Target, a bacterial Roadblock/LC7 domain-containing protein: MDANALIDRLFALSSQIRYVAVRAADGVTMRERAGIADASASESDRYEELLVNPTLLTLVRQRGDIDCGGMRYVLIRYGRFFQFVRPLRDGHVSVAIEADADVLALAGDLDALLDAPL

Starting antibody Fv, numbered sequentially along each chain: VH: QVQLQQSGPRLVRPSQTLSLTCAISGDSIDIELIFWSWIRQSPSRGLEWLGRTFHIPKWYDDYAVSVKSRITVNPDTSRNQFTLQLNSVTPEDTALYYCARLSLEVGGVSVEFDYWGQGTLVTVSS VL: QSALTQPASVSGSPGQSITISCTGTSSDVLLMNFVSWYQQHPDKAPKVLLYEVSKRPSGVSSRFSGSKSGNTASLTISGLQAEDQADYHCSSGLVLFPVVFGGGTKLTVL

In silico complex, binder last:
Amino acid sequence: MDANALIDRLFALSSQIRYVAVRAADGVTMRERAGIADASASESDRYEELLVNPTLLTLVRQRGDIDCGGMRYVLIRYGRFFQFVRPLRDGHVSVAIEADADVLALAGDLDALLDAPL
Amino acid sequence: QVQLQQSGPRLVRPSQTLSLTCAISGDSIDIELIFWSWIRQSPSRGLEWLGRTFHIPKWYDDYAVSVKSRITVNPDTSRNQFTLQLNSVTPEDTALYYCARLSLEVGGVSVEFDYWGQGTLVTVSS
Amino acid sequence: QSALTQPASVSGSPGQSITISCTGTSSDVLLMNFVSWYQQHPDKAPKVLLYEVSKRPSGVSSRFSGSKSGNTASLTISGLQAEDQADYHCSSGLVLFPVVFGGGTKLTVL
Repeated sequence: MDANALIDRLFALSSQIRYVAVRAADGVTMRERAGIADASASESDRYEELLVNPTLLTLVRQRGDIDCGGMRYVLIRYGRFFQFVRPLRDGHVSVAIEADADVLALAGDLDALLDAPL
Repeated sequence: QVQLQQSGPRLVRPSQTLSLTCAISGDSIDIELIFWSWIRQSPSRGLEWLGRTFHIPKWYDDYAVSVKSRITVNPDTSRNQFTLQLNSVTPEDTALYYCARLSLEVGGVSVEFDYWGQGTLVTVSS
Repeated sequence: QSALTQPASVSGSPGQSITISCTGTSSDVLLMNFVSWYQQHPDKAPKVLLYEVSKRPSGVSSRFSGSKSGNTASLTISGLQAEDQADYHCSSGLVLFPVVFGGGTKLTVL
């Protein structure tokens, strides 16, 4: 899977997507929409994608496997935006979404896109 | 392959600062997803994790609550080594001190220390 | 105090199998999925035997195996050999959190 092509497709789903990251076996690719105010620092984004999000996904998956039917994705309300995080076969996708978005609808669209064959 | 070589004084007086050095060969100290830790061992407490430093892409550190007010772990990229500094020591800080490496795989989150220094027995007494 | 409880000692004869337990509190059930085991011979640094309960690093004998039930992880050594006489430590931790070690278990091979 080409990370930049996937990122292009994810951004195309909504103008309310602020940032996309794709973590794969060979590294992490991160991109912000141009002109974003309040953009987070690239240092903290890398820390998030390499350490925080894998830990979060691991814990939620293990909890979900007990008696919740597993995990699909995690949706987080940060103070300034929502974060959608979803596992891939060998990594994950992380998508930051504007706070005024219909985040549940967009999460459904993101999940369906990531399930589709490419 | 990877080797961790410790050095530092073995006797420290109460209220002084304990300082140890861990020199790394076979790895660069600033490789991402590698965590450089200090662990100590005593008969009364067993193994006790003290803290660590790591680079992603800047330097971070984490310390155990029990020593957080007194500890510093510093990387030195020019000499490919890292240090432990523990201030205001008491006889209860007498222990065998180890440095250790944790290396994460992609997507990994579990802690396993795969390379250890040789150990330095530090005695704190007057 | 350690949050992980190990027996102080265990013993076995050559060729037997033995098991060493590592028990967290009842609230630790998910954290017990991240248990590692270390072997430590006298005057030597610990050496990792297992991580994530049952995963074996390259170069570690298949005589060492691990399992978990509830809040208890177990290390099993099959085909016990004299050189297995050592201290054994369990630990639990995730990379973003402090590491906790058990009190250690002395294995005597009779």

All complexes were modelled, and all binding outcomes were predicted from them rather than measured.

## Mutant 1

Relative to the starting design, heavy-chain V109→L with light-chain L94→F made a far poorer predicted binder. V109 in CDR-H3 had rested on target helix residues P54, T55 and T58, and L94 in CDR-L3 on target L59. The larger side chains may have crowded this helix, but the mutant could not be placed reliably.

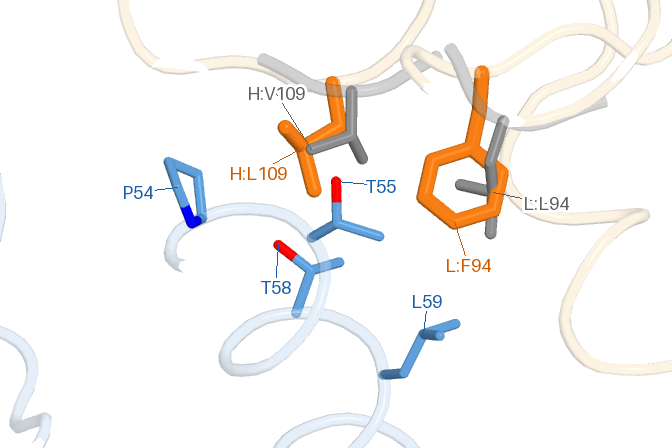
Heavy-chain V109→L and light-chain L94→F by target P54, T55, T58 and L59, with old side chains gray, new ones orange and target residues blue. These views use one predicted model apiece and draw its polar contacts as dashes; the text counts only contacts that most of the models share.

## Mutant 2

The sequence containing heavy-chain V106→T, light-chain F34→Y and light-chain L96→S was predicted to bind more loosely. T106 only grazed target A25, while Y34 left target L59 and hydrogen-bonded to Q62. L96 had covered target L51, V52 and T55; serine kept to T55, hydrogen-bonding to it and to the L51 backbone. The new polar bonds apparently did not repay the lost nonpolar packing.

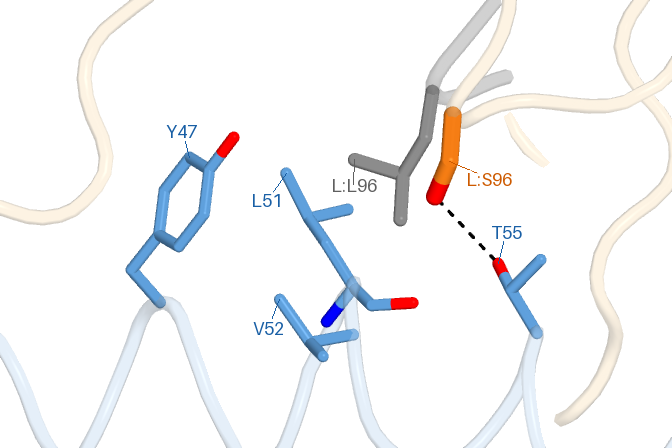
Light-chain L96→S by target Y47, L51, V52 and T55.

## Mutant 3

With light-chain F34→Y alone, predicted binding went up. This CDR-L1 ring had touched target T58, L59 and Q62, and now kept only T58. Elsewhere, light-chain F97 gained target L59 and heavy-chain V106 gained target G27, while heavy-chain I56 lost target L50. The benefit may have come from this resettling, and mutant 2's loss now pointed to its other edits. This became the running best.

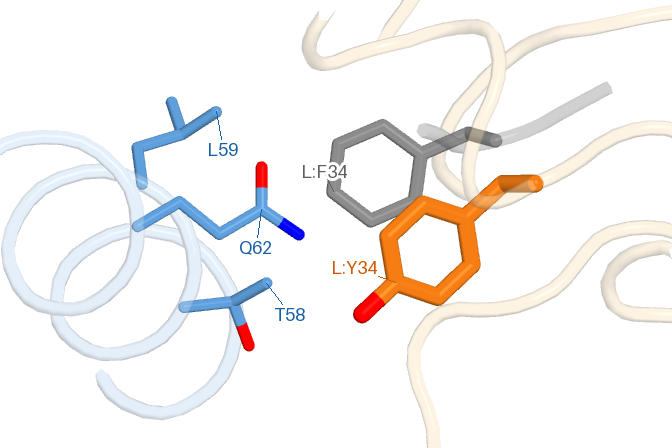
Light-chain F34→Y by target T58, L59 and Q62.

## Mutant 4

In this binder, heavy-chain K58→Y and G107→F sharply reduced predicted binding. K58 in CDR-H2 had lain against target E43, and G107 in CDR-H3 had brushed target R23 and P54. No dependable pose emerged. Removing a positive charge beside glutamate or inserting a rigid ring in place of glycine could each have hurt.

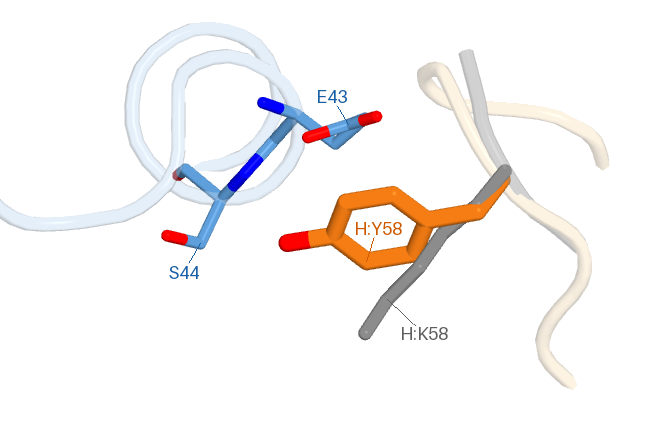
Heavy-chain K58→Y, overlaid on the earlier pose, by target E43 and S44.

## Mutant 5

Summary for heavy-chain P57→D, heavy-chain Y60→N and light-chain N33→R: a large predicted setback. In CDR-H2, P57 had met target E43 and R46, and Y60 target Y47; N33 had only skimmed target Q62. The new placement was uncertain, but aspartate could have repelled E43, and asparagine offered no ring to Y47.

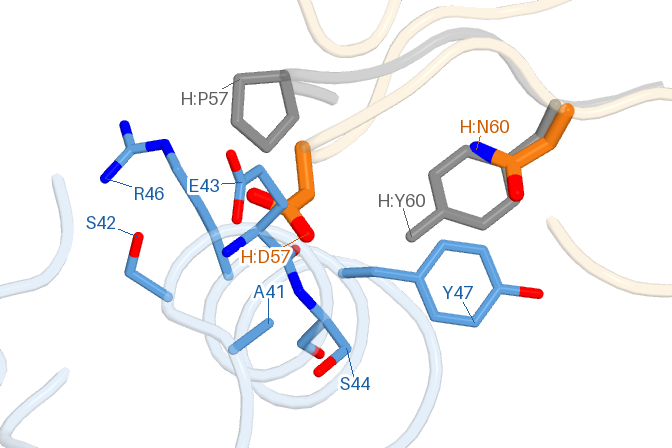
Heavy-chain P57→D and Y60→N, overlaid on the earlier pose, by target E43, R46 and Y47.

## Mutant 6

Relative to the running best, heavy-chain Y60→M and V106→Y made a poorer predicted binder. Methionine hardly reached target Y47, which also lost heavy-chain F54. Y106 kept target G27 but exchanged R23 and A25 for D26 and L50. Weaker aromatic packing around Y47 was a plausible cause, though neither edit was isolated.

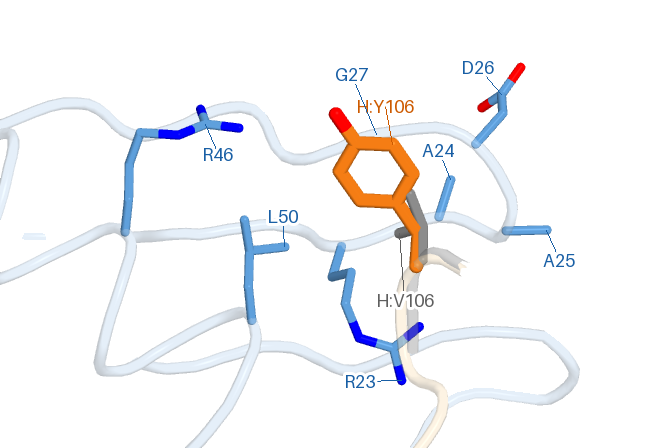
Heavy-chain V106→Y by target R23, A25, D26, G27 and L50.

## Mutant 7

The sequence containing heavy-chain P57→D, Y60→M and V109→S was predicted to bind far more loosely. The original residues had supported separate target patches: E43 and R46, Y47, and P54 and T55, respectively. Disturbing them together may have cost too much packing, although no trustworthy pose was available to confirm it.

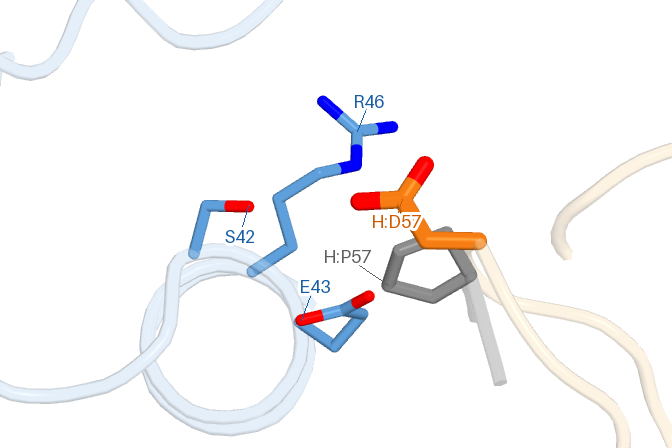
Heavy-chain P57→D by target S42, E43 and R46.

## Mutant 8

With light-chain V95→S, predicted binding went down. Both versions of this CDR-L3 residue only grazed target L51 and T55. However, light-chain L96 lost target L51 and heavy-chain V106 lost target R23 and G27, while light-chain F97 gained target T55. Valine may have mattered indirectly, by positioning its neighbours.

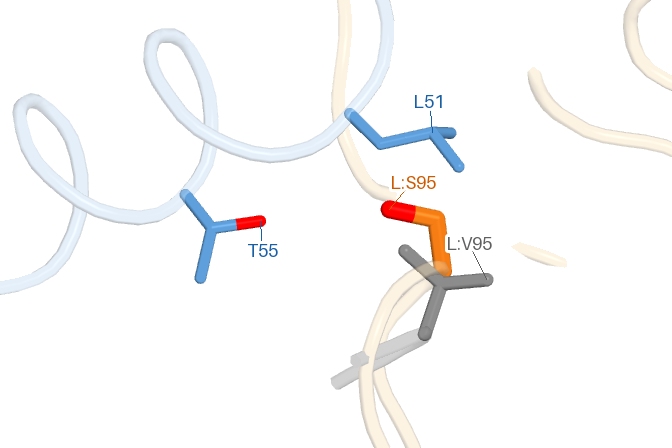
Light-chain V95→S by target L51 and T55.

## Mutant 9

In this binder, light-chain L30→Q reduced predicted binding. The CDR-L1 glutamine kept leucine's contact with target Q62 and added packing and a backbone hydrogen bond at L59. Light-chain Y34 also gained Q62. Yet heavy-chain F54 left target L51, and heavy-chain V106 left target R23 and G27, suggesting that local gains came at the expense of the overall fit.

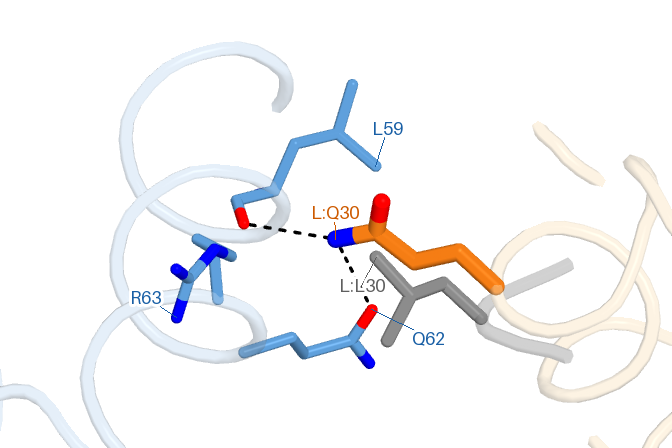
Light-chain L30→Q by target L59, Q62 and R63.

## Mutant 10

Summary for heavy-chain Y60→F, light-chain N33→D and light-chain Y34→F: a large predicted setback. F60 still met target Y47, D33 hydrogen-bonded to target Q62, and F34 touched target T58 and Q62. The losses lay elsewhere: heavy-chain F54, I56 and V106 parted from target Y47, R46 and G27, respectively. The edited residues' own contacts did not explain the drop.

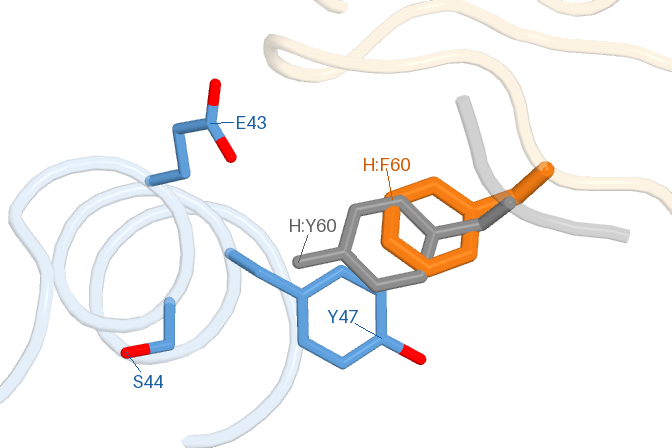
Heavy-chain Y60→F by target E43, S44 and Y47.

## Mutant 11

Relative to the running best, heavy-chain K58→R made a roughly equivalent predicted binder. Arginine lay against target E43 as lysine had, consistent with either long, positive side chain suiting that acidic neighbour. The edit was not kept.

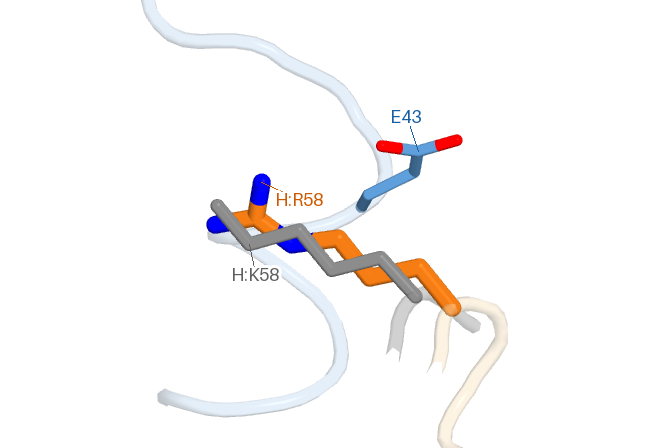
Heavy-chain K58→R by target E43.

## Mutant 12

The sequence containing heavy-chain V106→Y and G107→L was predicted to bind more tightly. Y106 retained target R23, A25 and G27, added A24 and L50, and hydrogen-bonded to the A24 and G27 backbones. L107 settled on target R23 and A25, where glycine had offered little, and light-chain Y34 gained target Q62.

Tyrosine had lacked those hydrogen bonds in mutant 6, so leucine or the retained heavy-chain Y60 may have helped seat it against this strand-and-loop patch. Both edits entered the running best.

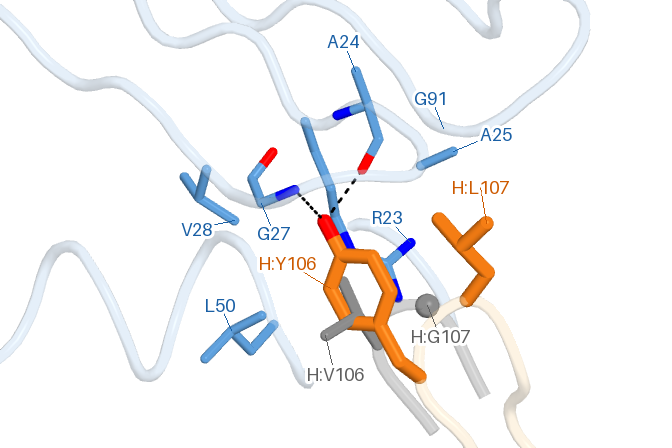
Heavy-chain V106→Y and G107→L by target R23, A24, A25, G27 and L50.

## Mutant 13

With heavy-chain L104→M, predicted binding stayed about level. The longer, flexible CDR-H3 side chain lay against target L51, which leucine had only brushed, and heavy-chain I56 regained target L50. The extra contact brought no clear advantage, and the running best was unchanged.

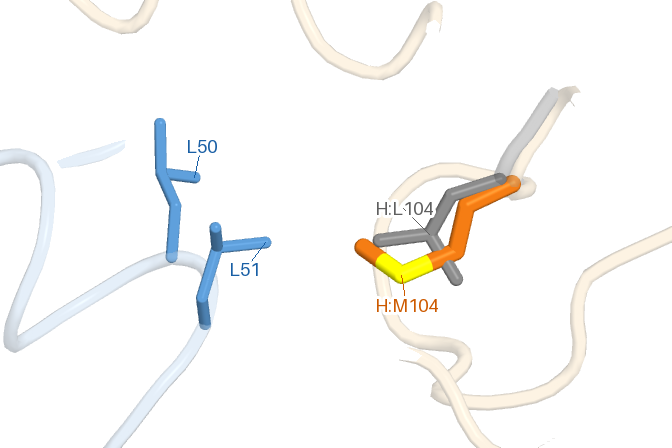
Heavy-chain L104→M by target L50 and L51.

## Mutant 14

In this binder, heavy-chain F35→Y and light-chain L96→S greatly reduced predicted binding. F35 in CDR-H1 and L96 had converged on target L51, with L96 also covering V52 and T55. The model found no convincing placement. Hydroxyl groups probably suited this largely nonpolar patch poorly, in keeping with mutant 2.

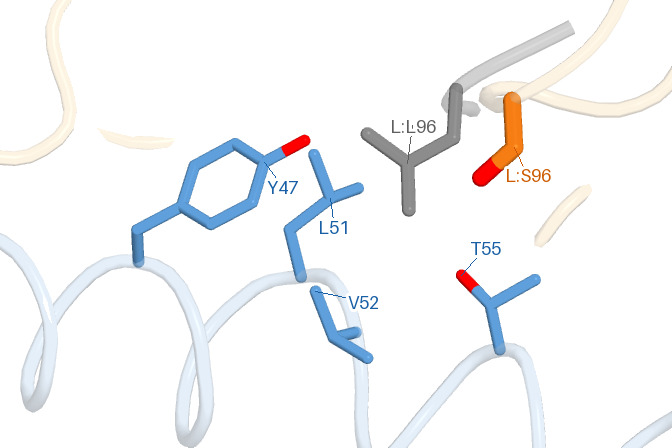
Light-chain L96→S by target Y47, L51, V52 and T55.

## Mutant 15

Summary for heavy-chain L33→Y, heavy-chain V109→N and light-chain Y34→Q: a large predicted setback. L33 had touched target L50, V109 target P54 and T58, and Y34 had hydrogen-bonded to target Q62. With the new pose unresolved, added bulk near L50 and lost packing along the helix both remained possible causes.

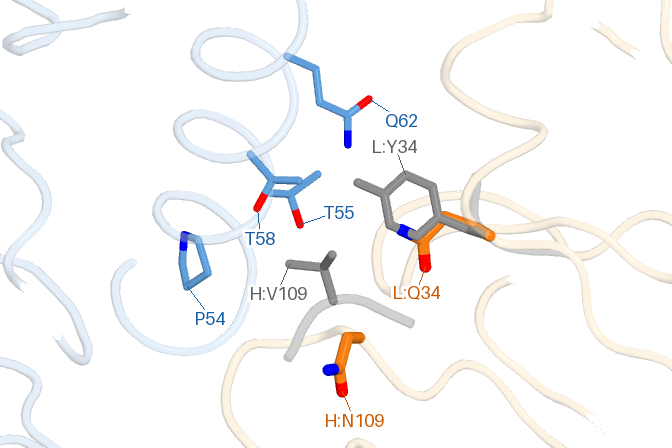
Heavy-chain V109→N and light-chain Y34→Q, overlaid on the earlier pose, by target P54, T55, T58 and Q62.

## Mutant 16

Relative to the running best, heavy-chain I31→T, heavy-chain L104→M and light-chain Y34→F made a better predicted binder. M104 again reached target L51. F34 gave up the hydrogen bond to target Q62 but lay against both T58 and Q62. Position 31 in CDR-H1 had no lasting target contact before or after, though neighbouring heavy-chain E32 gained packing on target R46.

Since L104→M alone had been neutral, the gain seemed to need at least one of the other edits. All three were carried forward.

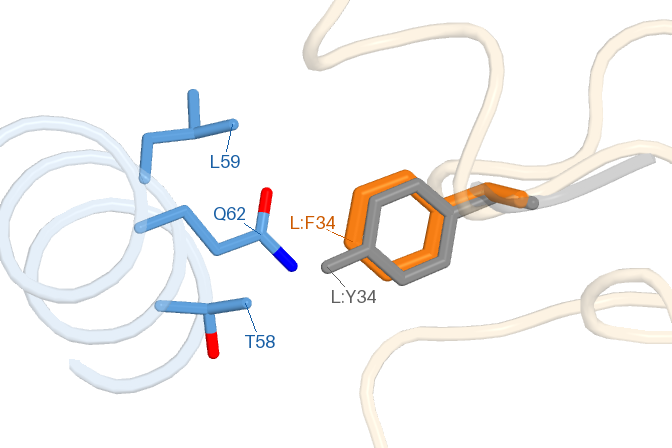
Light-chain Y34→F by target T58, L59 and Q62.

## Mutant 17

The sequence containing heavy-chain E32→D and light-chain L31→V was predicted to bind more loosely. The shorter aspartate preserved the salt bridge to target R46 but lost packing on R46 and L50, and heavy-chain Y106 lost target R23. Light-chain position 31 made no steady target contact in either form. Glutamate's reach may therefore have mattered beyond its charge, though an indirect effect of L31→V remained possible.

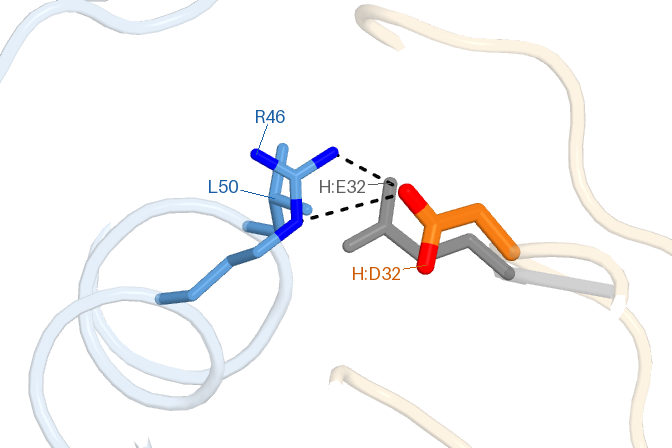
Heavy-chain E32→D by target R46 and L50.

## Final design and target preferences

The overall best was mutant 16: VH: QVQLQQSGPRLVRPSQTLSLTCAISGDSIDTELIFWSWIRQSPSRGLEWLGRTFHIPKWYDDYAVSVKSRITVNPDTSRNQFTLQLNSVTPEDTALYYCARLSMEYLGVSVEFDYWGQGTLVTVSS VL: QSALTQPASVSGSPGQSITISCTGTSSDVLLMNFVSWYQQHPDKAPKVLLYEVSKRPSGVSSRFSGSKSGNTASLTISGLQAEDQADYHCSSGLVLFPVVFGGGTKLTVL

It carried heavy-chain I31→T, L104→M, V106→Y and G107→L, with the light chain back at its starting sequence. Its predicted binding was far better than the starting design's, and its interface was modelled with confidence.

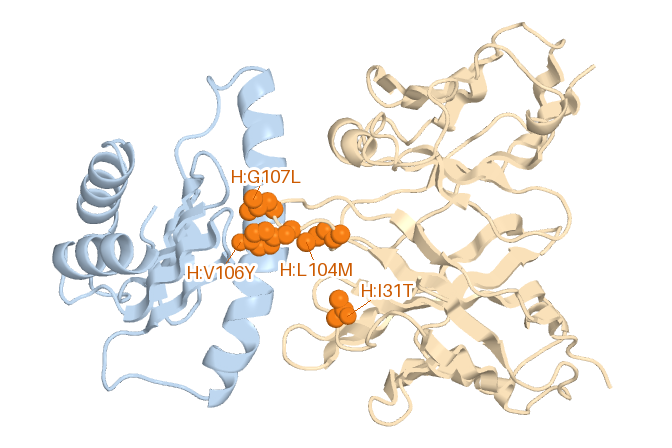
The final complex, with the target pale blue, the binder pale orange and side chains that differ from the start as orange spheres.

The predictions favored nonpolar cover along the target's helical surface. Heavy-chain F35, I56 and M104 and light-chain L96 surrounded target L51, while the rings of heavy-chain F54 and Y60 met target Y47. Compact heavy-chain V109 sat on target P54 and T58, and light-chain L94 and F97 on target L59. Near target Q62, they favored light-chain L30, a hydrogen-bonding N33 and an aromatic residue at 34, where the value of a hydroxyl seemed to depend on context.

They also favored a long acidic side chain at heavy-chain 32 for target R46, and the heavy-chain Y106 and L107 pair for packing and backbone hydrogen bonds across target R23 to G27. Mostly on the evidence of combined edits, they disfavored replacing heavy-chain P57, Y60 or V109, and putting polar side chains at light-chain 30, 95 or 96. An added hydrogen bond was generally not favored when existing packing was lost with it.